# Fitting a nanobody to a Flavobacterium cupin domain protein

The surface we are studying belongs to a cupin domain protein from Flavobacterium. It spans several strands and their neighbouring loops, mixing hydrophobic side chains with acidic and basic ones.

Target sequence: MAIKEAIAELELKGDPVAKLMHKGIAFKVIVLAFKKGMTLKEHKTSVPTKLTVMNGKVNYIGASWNKIIDKYEEFDIPLEEIHAVEALEDSLCILIQGYRN

Starting nanobody: QVQLVESGGGLVQAGGSLRLSCAASGFTIRFHSMGWYRQAPGKQRELVAAIRPAGTTEYGDSVKGRFTISRGNAKNTVYLQMNSLSVEDTAVYYCARASSYAVDLRNEGNYDYWGQGTQVTVSS

In silico complex, binder last:
Amino acid sequence: MAIKEAIAELELKGDPVAKLMHKGIAFKVIVLAFKKGMTLKEHKTSVPTKLTVMNGKVNYIGASWNKIIDKYEEFDIPLEEIHAVEALEDSLCILIQGYRN
Amino acid sequence: QVQLVESGGGLVQAGGSLRLSCAASGFTIRFHSMGWYRQAPGKQRELVAAIRPAGTTEYGDSVKGRFTISRGNAKNTVYLQMNSLSVEDTAVYYCARASSYAVDLRNEGNYDYWGQGTQVTVSS
């Protein structure tokens, strides 16, 4: 019950919550939940990752640019680029991550 | 090491203007919410202005319309433009970085790093 657990944990903790929903041979699926105003700290993503906003709105912040990703939109996260993610609304996102070949 | 260094404070006549700067080091301000707080003698520290990574701003009720928070990401610096100053604006002004966990930027407990402060004195 990854979504339910993420929402419940989000109410108890003060930072964004990530929960593994599925781990398969070819890919994994992660639920990412935010309260409005929370920021997932700056980091790099080293495997192919697609972020989908199921509810809310987030701001992908790159080193010199940003992109607002609205409800039901998808975004391929640039590999090896430092970035953060800011919630502009209470948000529920799905990350689909591959593996390195 | 995270450091925040305020500058630009001083003595100014009522009705005047002043611009504060907060130079940040040890982190990149582009990724963080930043705030200006102030504390007058005998009073609790209060929010003056805050800015989120997306550029969304908040202001304390008593400064709204007179003060403007902005940032220069290339210079890693947060600014506070203060116009139409009055004696009630006399305080020590602090720059602060919000925790990435911060939901409420009006709660000073949500800030994990603070500058030393700069004195602003408004004379009548």

All structures and binding effects here are a model's predictions, plausible perhaps, but unmeasured. Numbering runs sequentially along each chain, without an antibody scheme. Each trial makes replacements in the binding loops (CDRs) of the incumbent, the best design so far. We begin with a nanobody that has no reliable placement on the target.

## CDR1 and CDR3

Would you expect Thr28→Pro, His32→Arg and Ser100→Pro to help this binder engage the target?

Prediction: No, they should hinder engagement. Neither design docks convincingly, so contacts cannot explain the decline, and we keep the original.

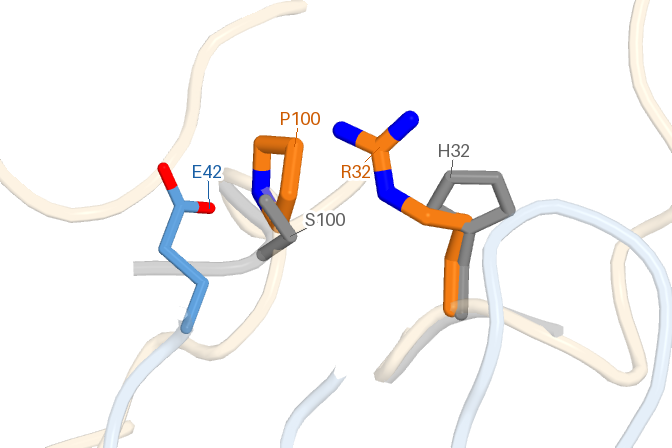
Ser100→Pro and His32→Arg with target Glu42, the old binder overlaid on the new pose; old side chains are gray, new ones orange and target residues blue. Each close-up shows one of several predicted models, with close polar atoms joined by dashes; the text follows the consensus of the predictions, so the two can differ.

Are His32→Tyr and Val103→Thr bad news for binding?

Prediction: No, expected binding rises sharply, and this becomes the incumbent. A definite pose emerges: binder Tyr32 rests against target Glu42 and hydrogen-bonds to it, while Thr103 grazes target Lys36, Gly37 and Met38. Tyrosine's ring and hydroxyl offer a plausible explanation, although the replacements are not tested separately.

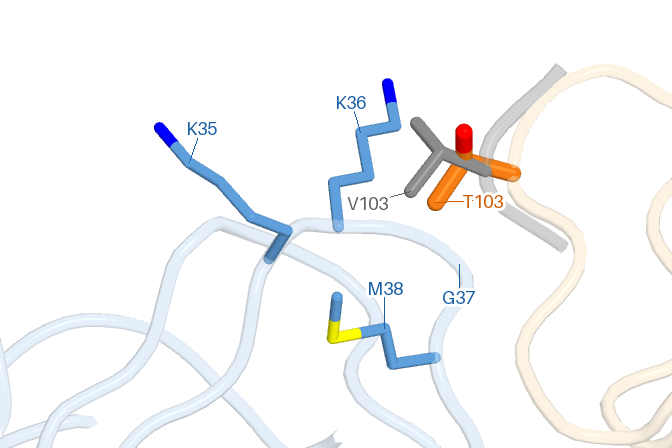
Val103→Thr beside target Lys36, Gly37 and Met38.

As we decide what to keep, should a variant with Tyr32→His and Ser100→Glu bind worse than the incumbent?

Prediction: Yes, it should bind far worse. The pose is lost, including Tyr32's bond to target Glu42 and Ser100's contacts with target Thr39 and Lys41. The shorter histidine may not reach its partner.

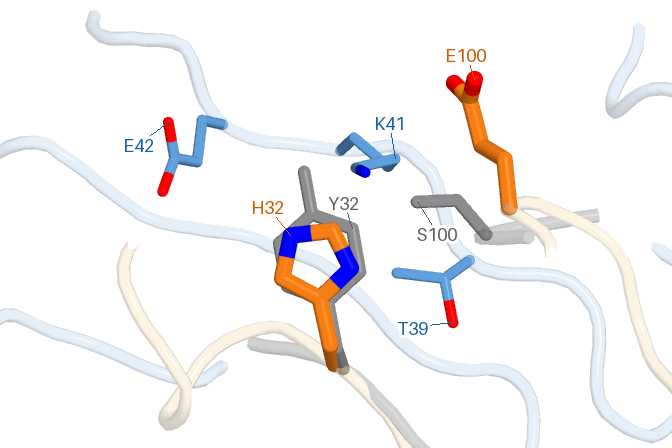
Ser100→Glu and Tyr32→His with target Thr39, Lys41 and Glu42.

Do Arg30→Asn, Phe31→Trp and Ala102→Thr strengthen binding?

Prediction: No, modelled binding gets much weaker, with no dependable pose. In the incumbent, Arg30 hydrogen-bonds to the target backbone at Gly62, Ala63 and Trp65, Phe31 nestles against a target patch including Ile61, Ile82 and Ala84, and Ala102 only brushes target Gly37. Asparagine may be too short, or tryptophan too bulky.

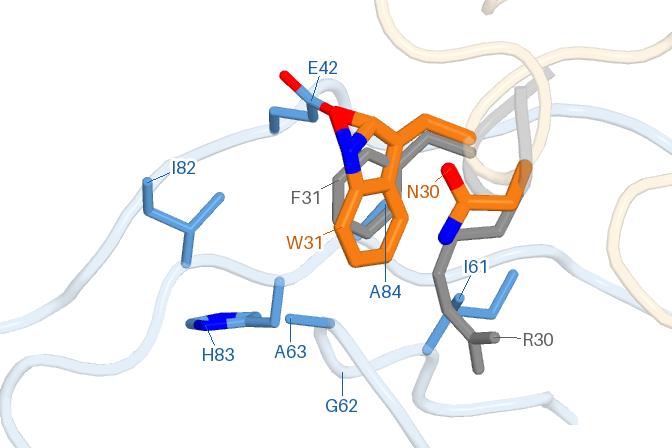
Phe31→Trp and Arg30→Asn with target Ile61, Gly62, Ala63 and Ile82.

Should we prioritize Ser100→Pro with Ala102→Arg when choosing binders to make?

Prediction: Yes, computed binding rises, and both carry forward. Pro100 keeps serine's backbone hydrogen bond to target Thr39 and contact with Lys41, and adds packing against Thr39. Arg102 trades alanine's glancing touch for a salt bridge to target Asp15, while binder Thr103 settles against target Gly37 and Met38. Proline may steady the loop, though it brings no net gain in the first trial's different setting.

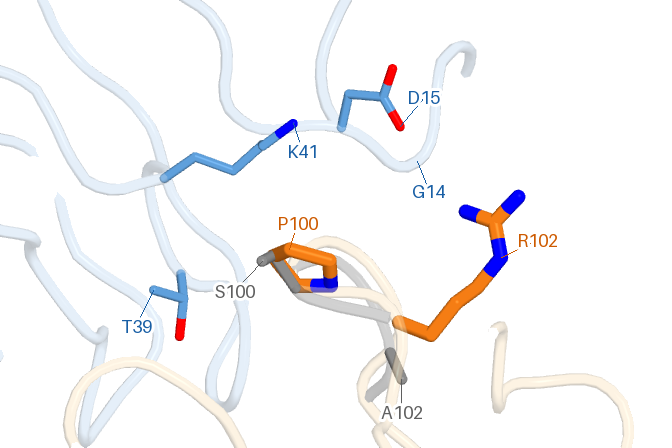
Ser100→Pro and Ala102→Arg with target Asp15, Thr39 and Lys41.

## CDR2 and its neighbouring loops

Would you expect Arg52→Lys, Ala54→Gly and Arg102→Gln to aid engagement?

Prediction: No, they should hinder it severely, leaving the placement uncertain. Binder Arg52 hardly meets the target, and Ala54 bonds to target Glu86 through its backbone, which glycine might loosen. Neutral glutamine cannot reproduce Arg102's salt bridge to target Asp15.

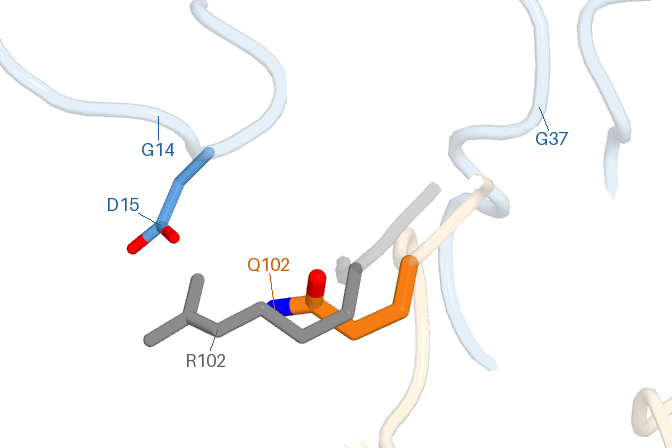
Arg102→Gln, overlaid on the earlier pose, with target Gly14, Asp15 and Gly37.

Do Phe31→Val and Tyr101→His spell trouble?

Prediction: Yes, expected binding suffers greatly, and no clear pose remains. Binder Phe31 covers the hydrophobic patch, and Tyr101 lies against target Asp15, Pro16 and Lys41. Smaller side chains probably cover these surfaces less well.

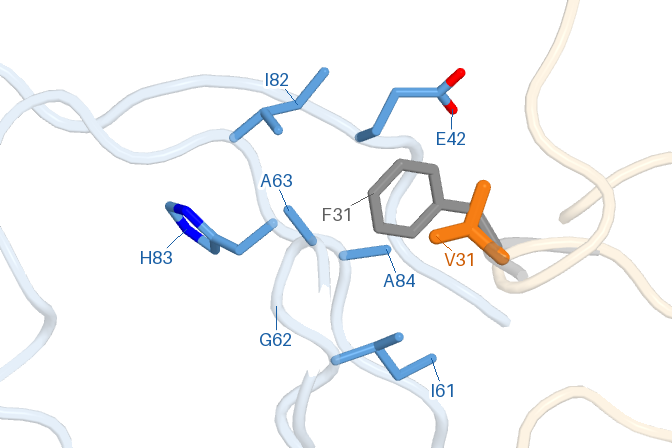
Phe31→Val, overlaid on the earlier pose, with target Ile61, Ile82 and Ala84.

Should a variant carrying Pro100→Ala and Tyr101→Leu bind worse than the incumbent?

Prediction: Yes, much worse in the model, which cannot place it reliably. Alanine gives up the ring that meets target Thr39 and Lys41, while leucine lacks the flat aromatic face that may suit target Pro16.

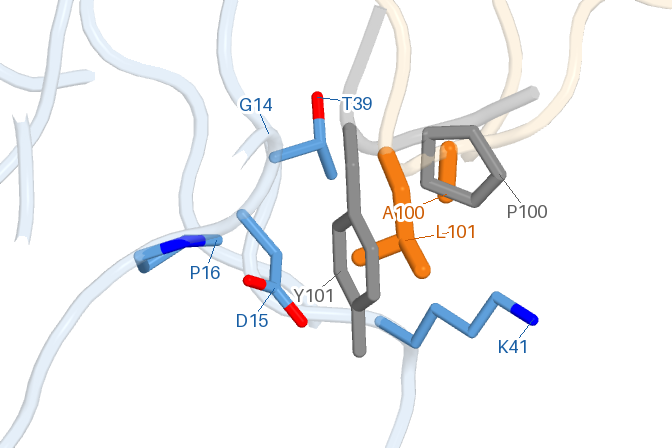
Tyr101→Leu and Pro100→Ala with target Asp15, Pro16, Thr39 and Lys41.

Does pairing Ala54→Lys with Pro100→His tighten binding?

Prediction: No, computed binding weakens drastically, and the pose becomes doubtful. Lysine might seem a natural partner for target Glu86, which Ala54's backbone already contacts. Any such benefit could be outweighed by histidine fitting poorly where proline meets target Thr39, but this trial cannot separate them.

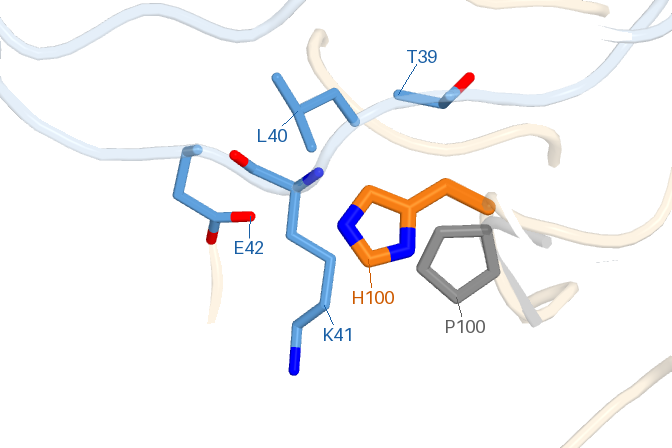
Pro100→His, overlaid on the earlier pose, with target Thr39 through Glu42.

Should Phe31→Lys with Tyr32→His be a priority?

Prediction: No, modelled binding falls steeply, without a settled pose. These neighbouring binder rings both lean on target Glu42. Lysine could complement that acid, but would also bring charge into the hydrophobic patch, while histidine again removes tyrosine's hydroxyl.

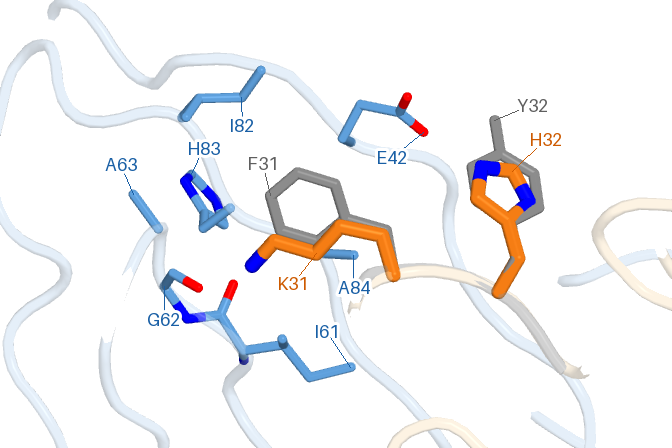
Phe31→Lys and Tyr32→His, overlaid on the earlier pose, with target Glu42, Ile61 and Ile82.

Would you expect Phe31→Val and Pro53→Tyr to help?

Prediction: No, engagement should suffer badly, with no trustworthy placement. Binder Pro53 sits against target Ile61 and Glu86, sharing the isoleucine with binder Phe31. Valine may leave a gap on one side while tyrosine crowds the other.

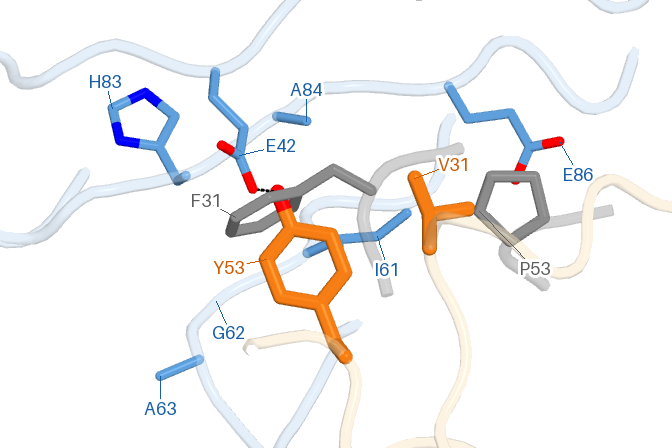
Phe31→Val and Pro53→Tyr with target Ile61, Ala84 and Glu86.

Are Thr28→Ser and Ala54→His bad news?

Prediction: No, expected binding rises, giving a new incumbent. His54 retains alanine's backbone bond to target Glu86, adds a side-chain hydrogen bond to it, and packs against target Glu86 and Leu88. Binder Arg30 loses its packing with target Trp65. Binder position 28 makes no lasting contact before or after, so histidine is the likelier, though unproven, contributor.

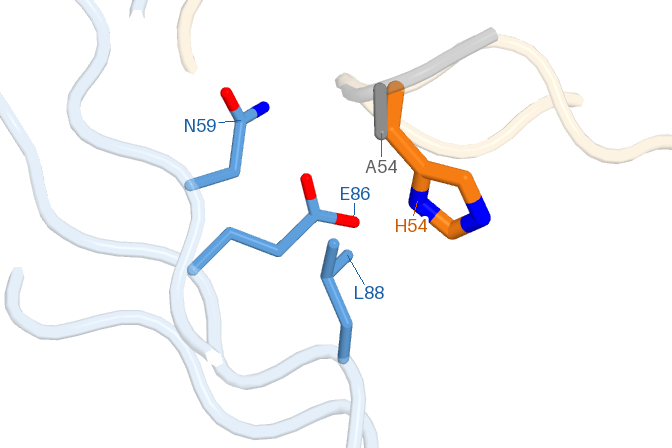
Ala54→His with target Asn59, Glu86 and Leu88.

## Aromatic and charged side chains across the interface

Should a variant with Tyr32→Phe and Tyr101→Phe bind worse than the incumbent?

Prediction: Yes, it should bind far worse. Only the hydroxyls go, yet the pose is lost. Binder Tyr32 hydrogen-bonds to target Glu42, whereas Tyr101 simply rests against target Asp15 and Pro16. That makes position 32 the stronger suspect, without clearing 101.

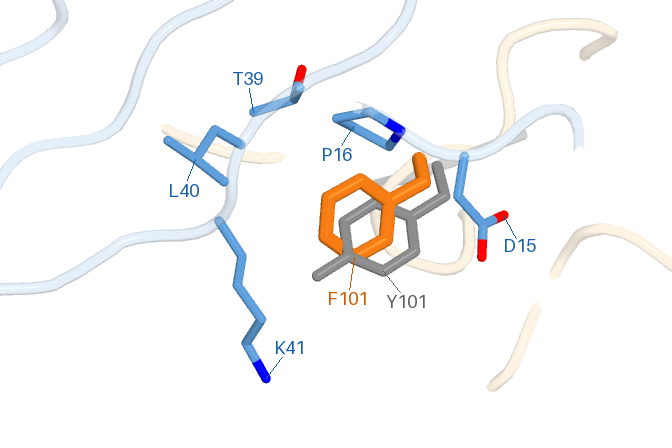
Tyr101→Phe, overlaid on the earlier pose, with target Asp15, Pro16 and Lys41.

Do Ala98→Lys, Ser99→Asn and Asp104→Arg strengthen binding?

Prediction: Yes, modelled binding strengthens, and all three are kept. None of the old residues holds a steady contact, and of the new ones only Lys98 does, its long side chain hydrogen-bonding to the backbone of target Gly37. Binder Tyr101 regains packing with target Lys41, while Thr103 slips off target Gly37. The new bond may explain the gain, as may the added positive charge.

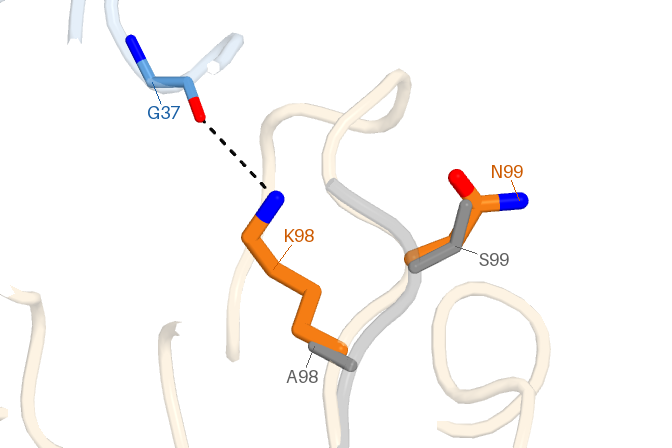
Ala98→Lys and Ser99→Asn with target Gly37.

Should we prioritize Arg30→Glu with Phe31→Ile?

Prediction: No, computed binding plunges, and the placement is unresolved. Glutamate cannot donate the hydrogen bonds that Arg30 offers the target backbone at Gly62 and Ala63. Isoleucine stays hydrophobic, but may not match the patch as phenylalanine's ring does.

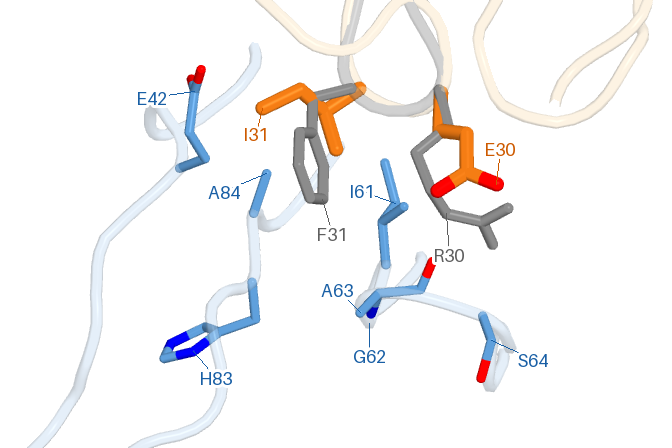
Phe31→Ile and Arg30→Glu with target Ile61, Gly62, Ala63 and Ser64.

Would you expect Pro53→Lys and Arg102→Asn to improve engagement?

Prediction: No, they should hinder it greatly, and no firm pose survives. Flexible lysine may disturb proline's fit against target Ile61 and Glu86. Short, neutral asparagine forfeits Arg102's salt bridge to target Asp15, and probably its bond to the backbone of target Gly14.

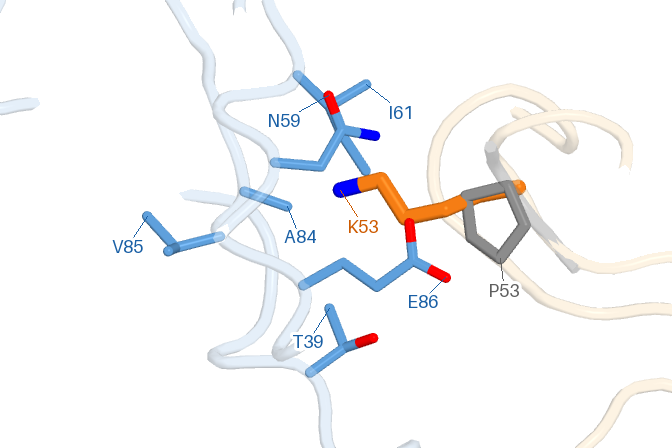
Pro53→Lys, overlaid on the earlier pose, with target Asn59, Ile61 and Glu86.

## The whole interface

The best design carries Thr28→Ser, His32→Tyr, Ala54→His, Ala98→Lys, Ser99→Asn, Ser100→Pro, Ala102→Arg, Val103→Thr and Asp104→Arg. It is predicted to bind far better than the start, through a confidently modelled interface.

Final nanobody: QVQLVESGGGLVQAGGSLRLSCAASGFSIRFYSMGWYRQAPGKQRELVAAIRPHGTTEYGDSVKGRFTISRGNAKNTVYLQMNSLSVEDTAVYYCARKNPYRTRLRNEGNYDYWGQGTQVTVSS

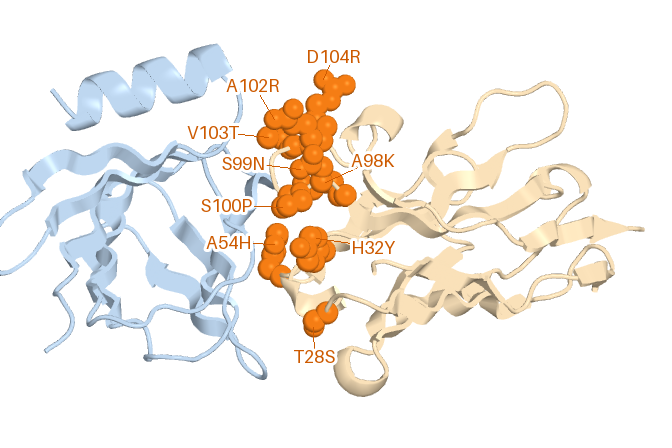
The final complex, with the target pale blue, the binder pale orange and side chains that differ from the start as orange spheres.

What does this target want? In CDR1, the predictions favor a long hydrogen-bond donor, Arg30, for the target's loop backbone; Phe31 for the patch around target Ile61; and Tyr32 for target Glu42. In CDR2, they favor compact Pro53 and a polar ring, His54, beside target Glu86.

In CDR3, they favor Lys98 reaching target Gly37, Pro100 against target Thr39, aromatic Tyr101 over target Pro16, and positive Arg102 paired with target Asp15.

Because replacements always come in groups, these preferences remain inferences. Still, the predictions argue against resizing or charging binder position 31, removing both tyrosine hydroxyls, replacing the interface prolines, or trading the contacting arginines for shorter neutral or acidic side chains.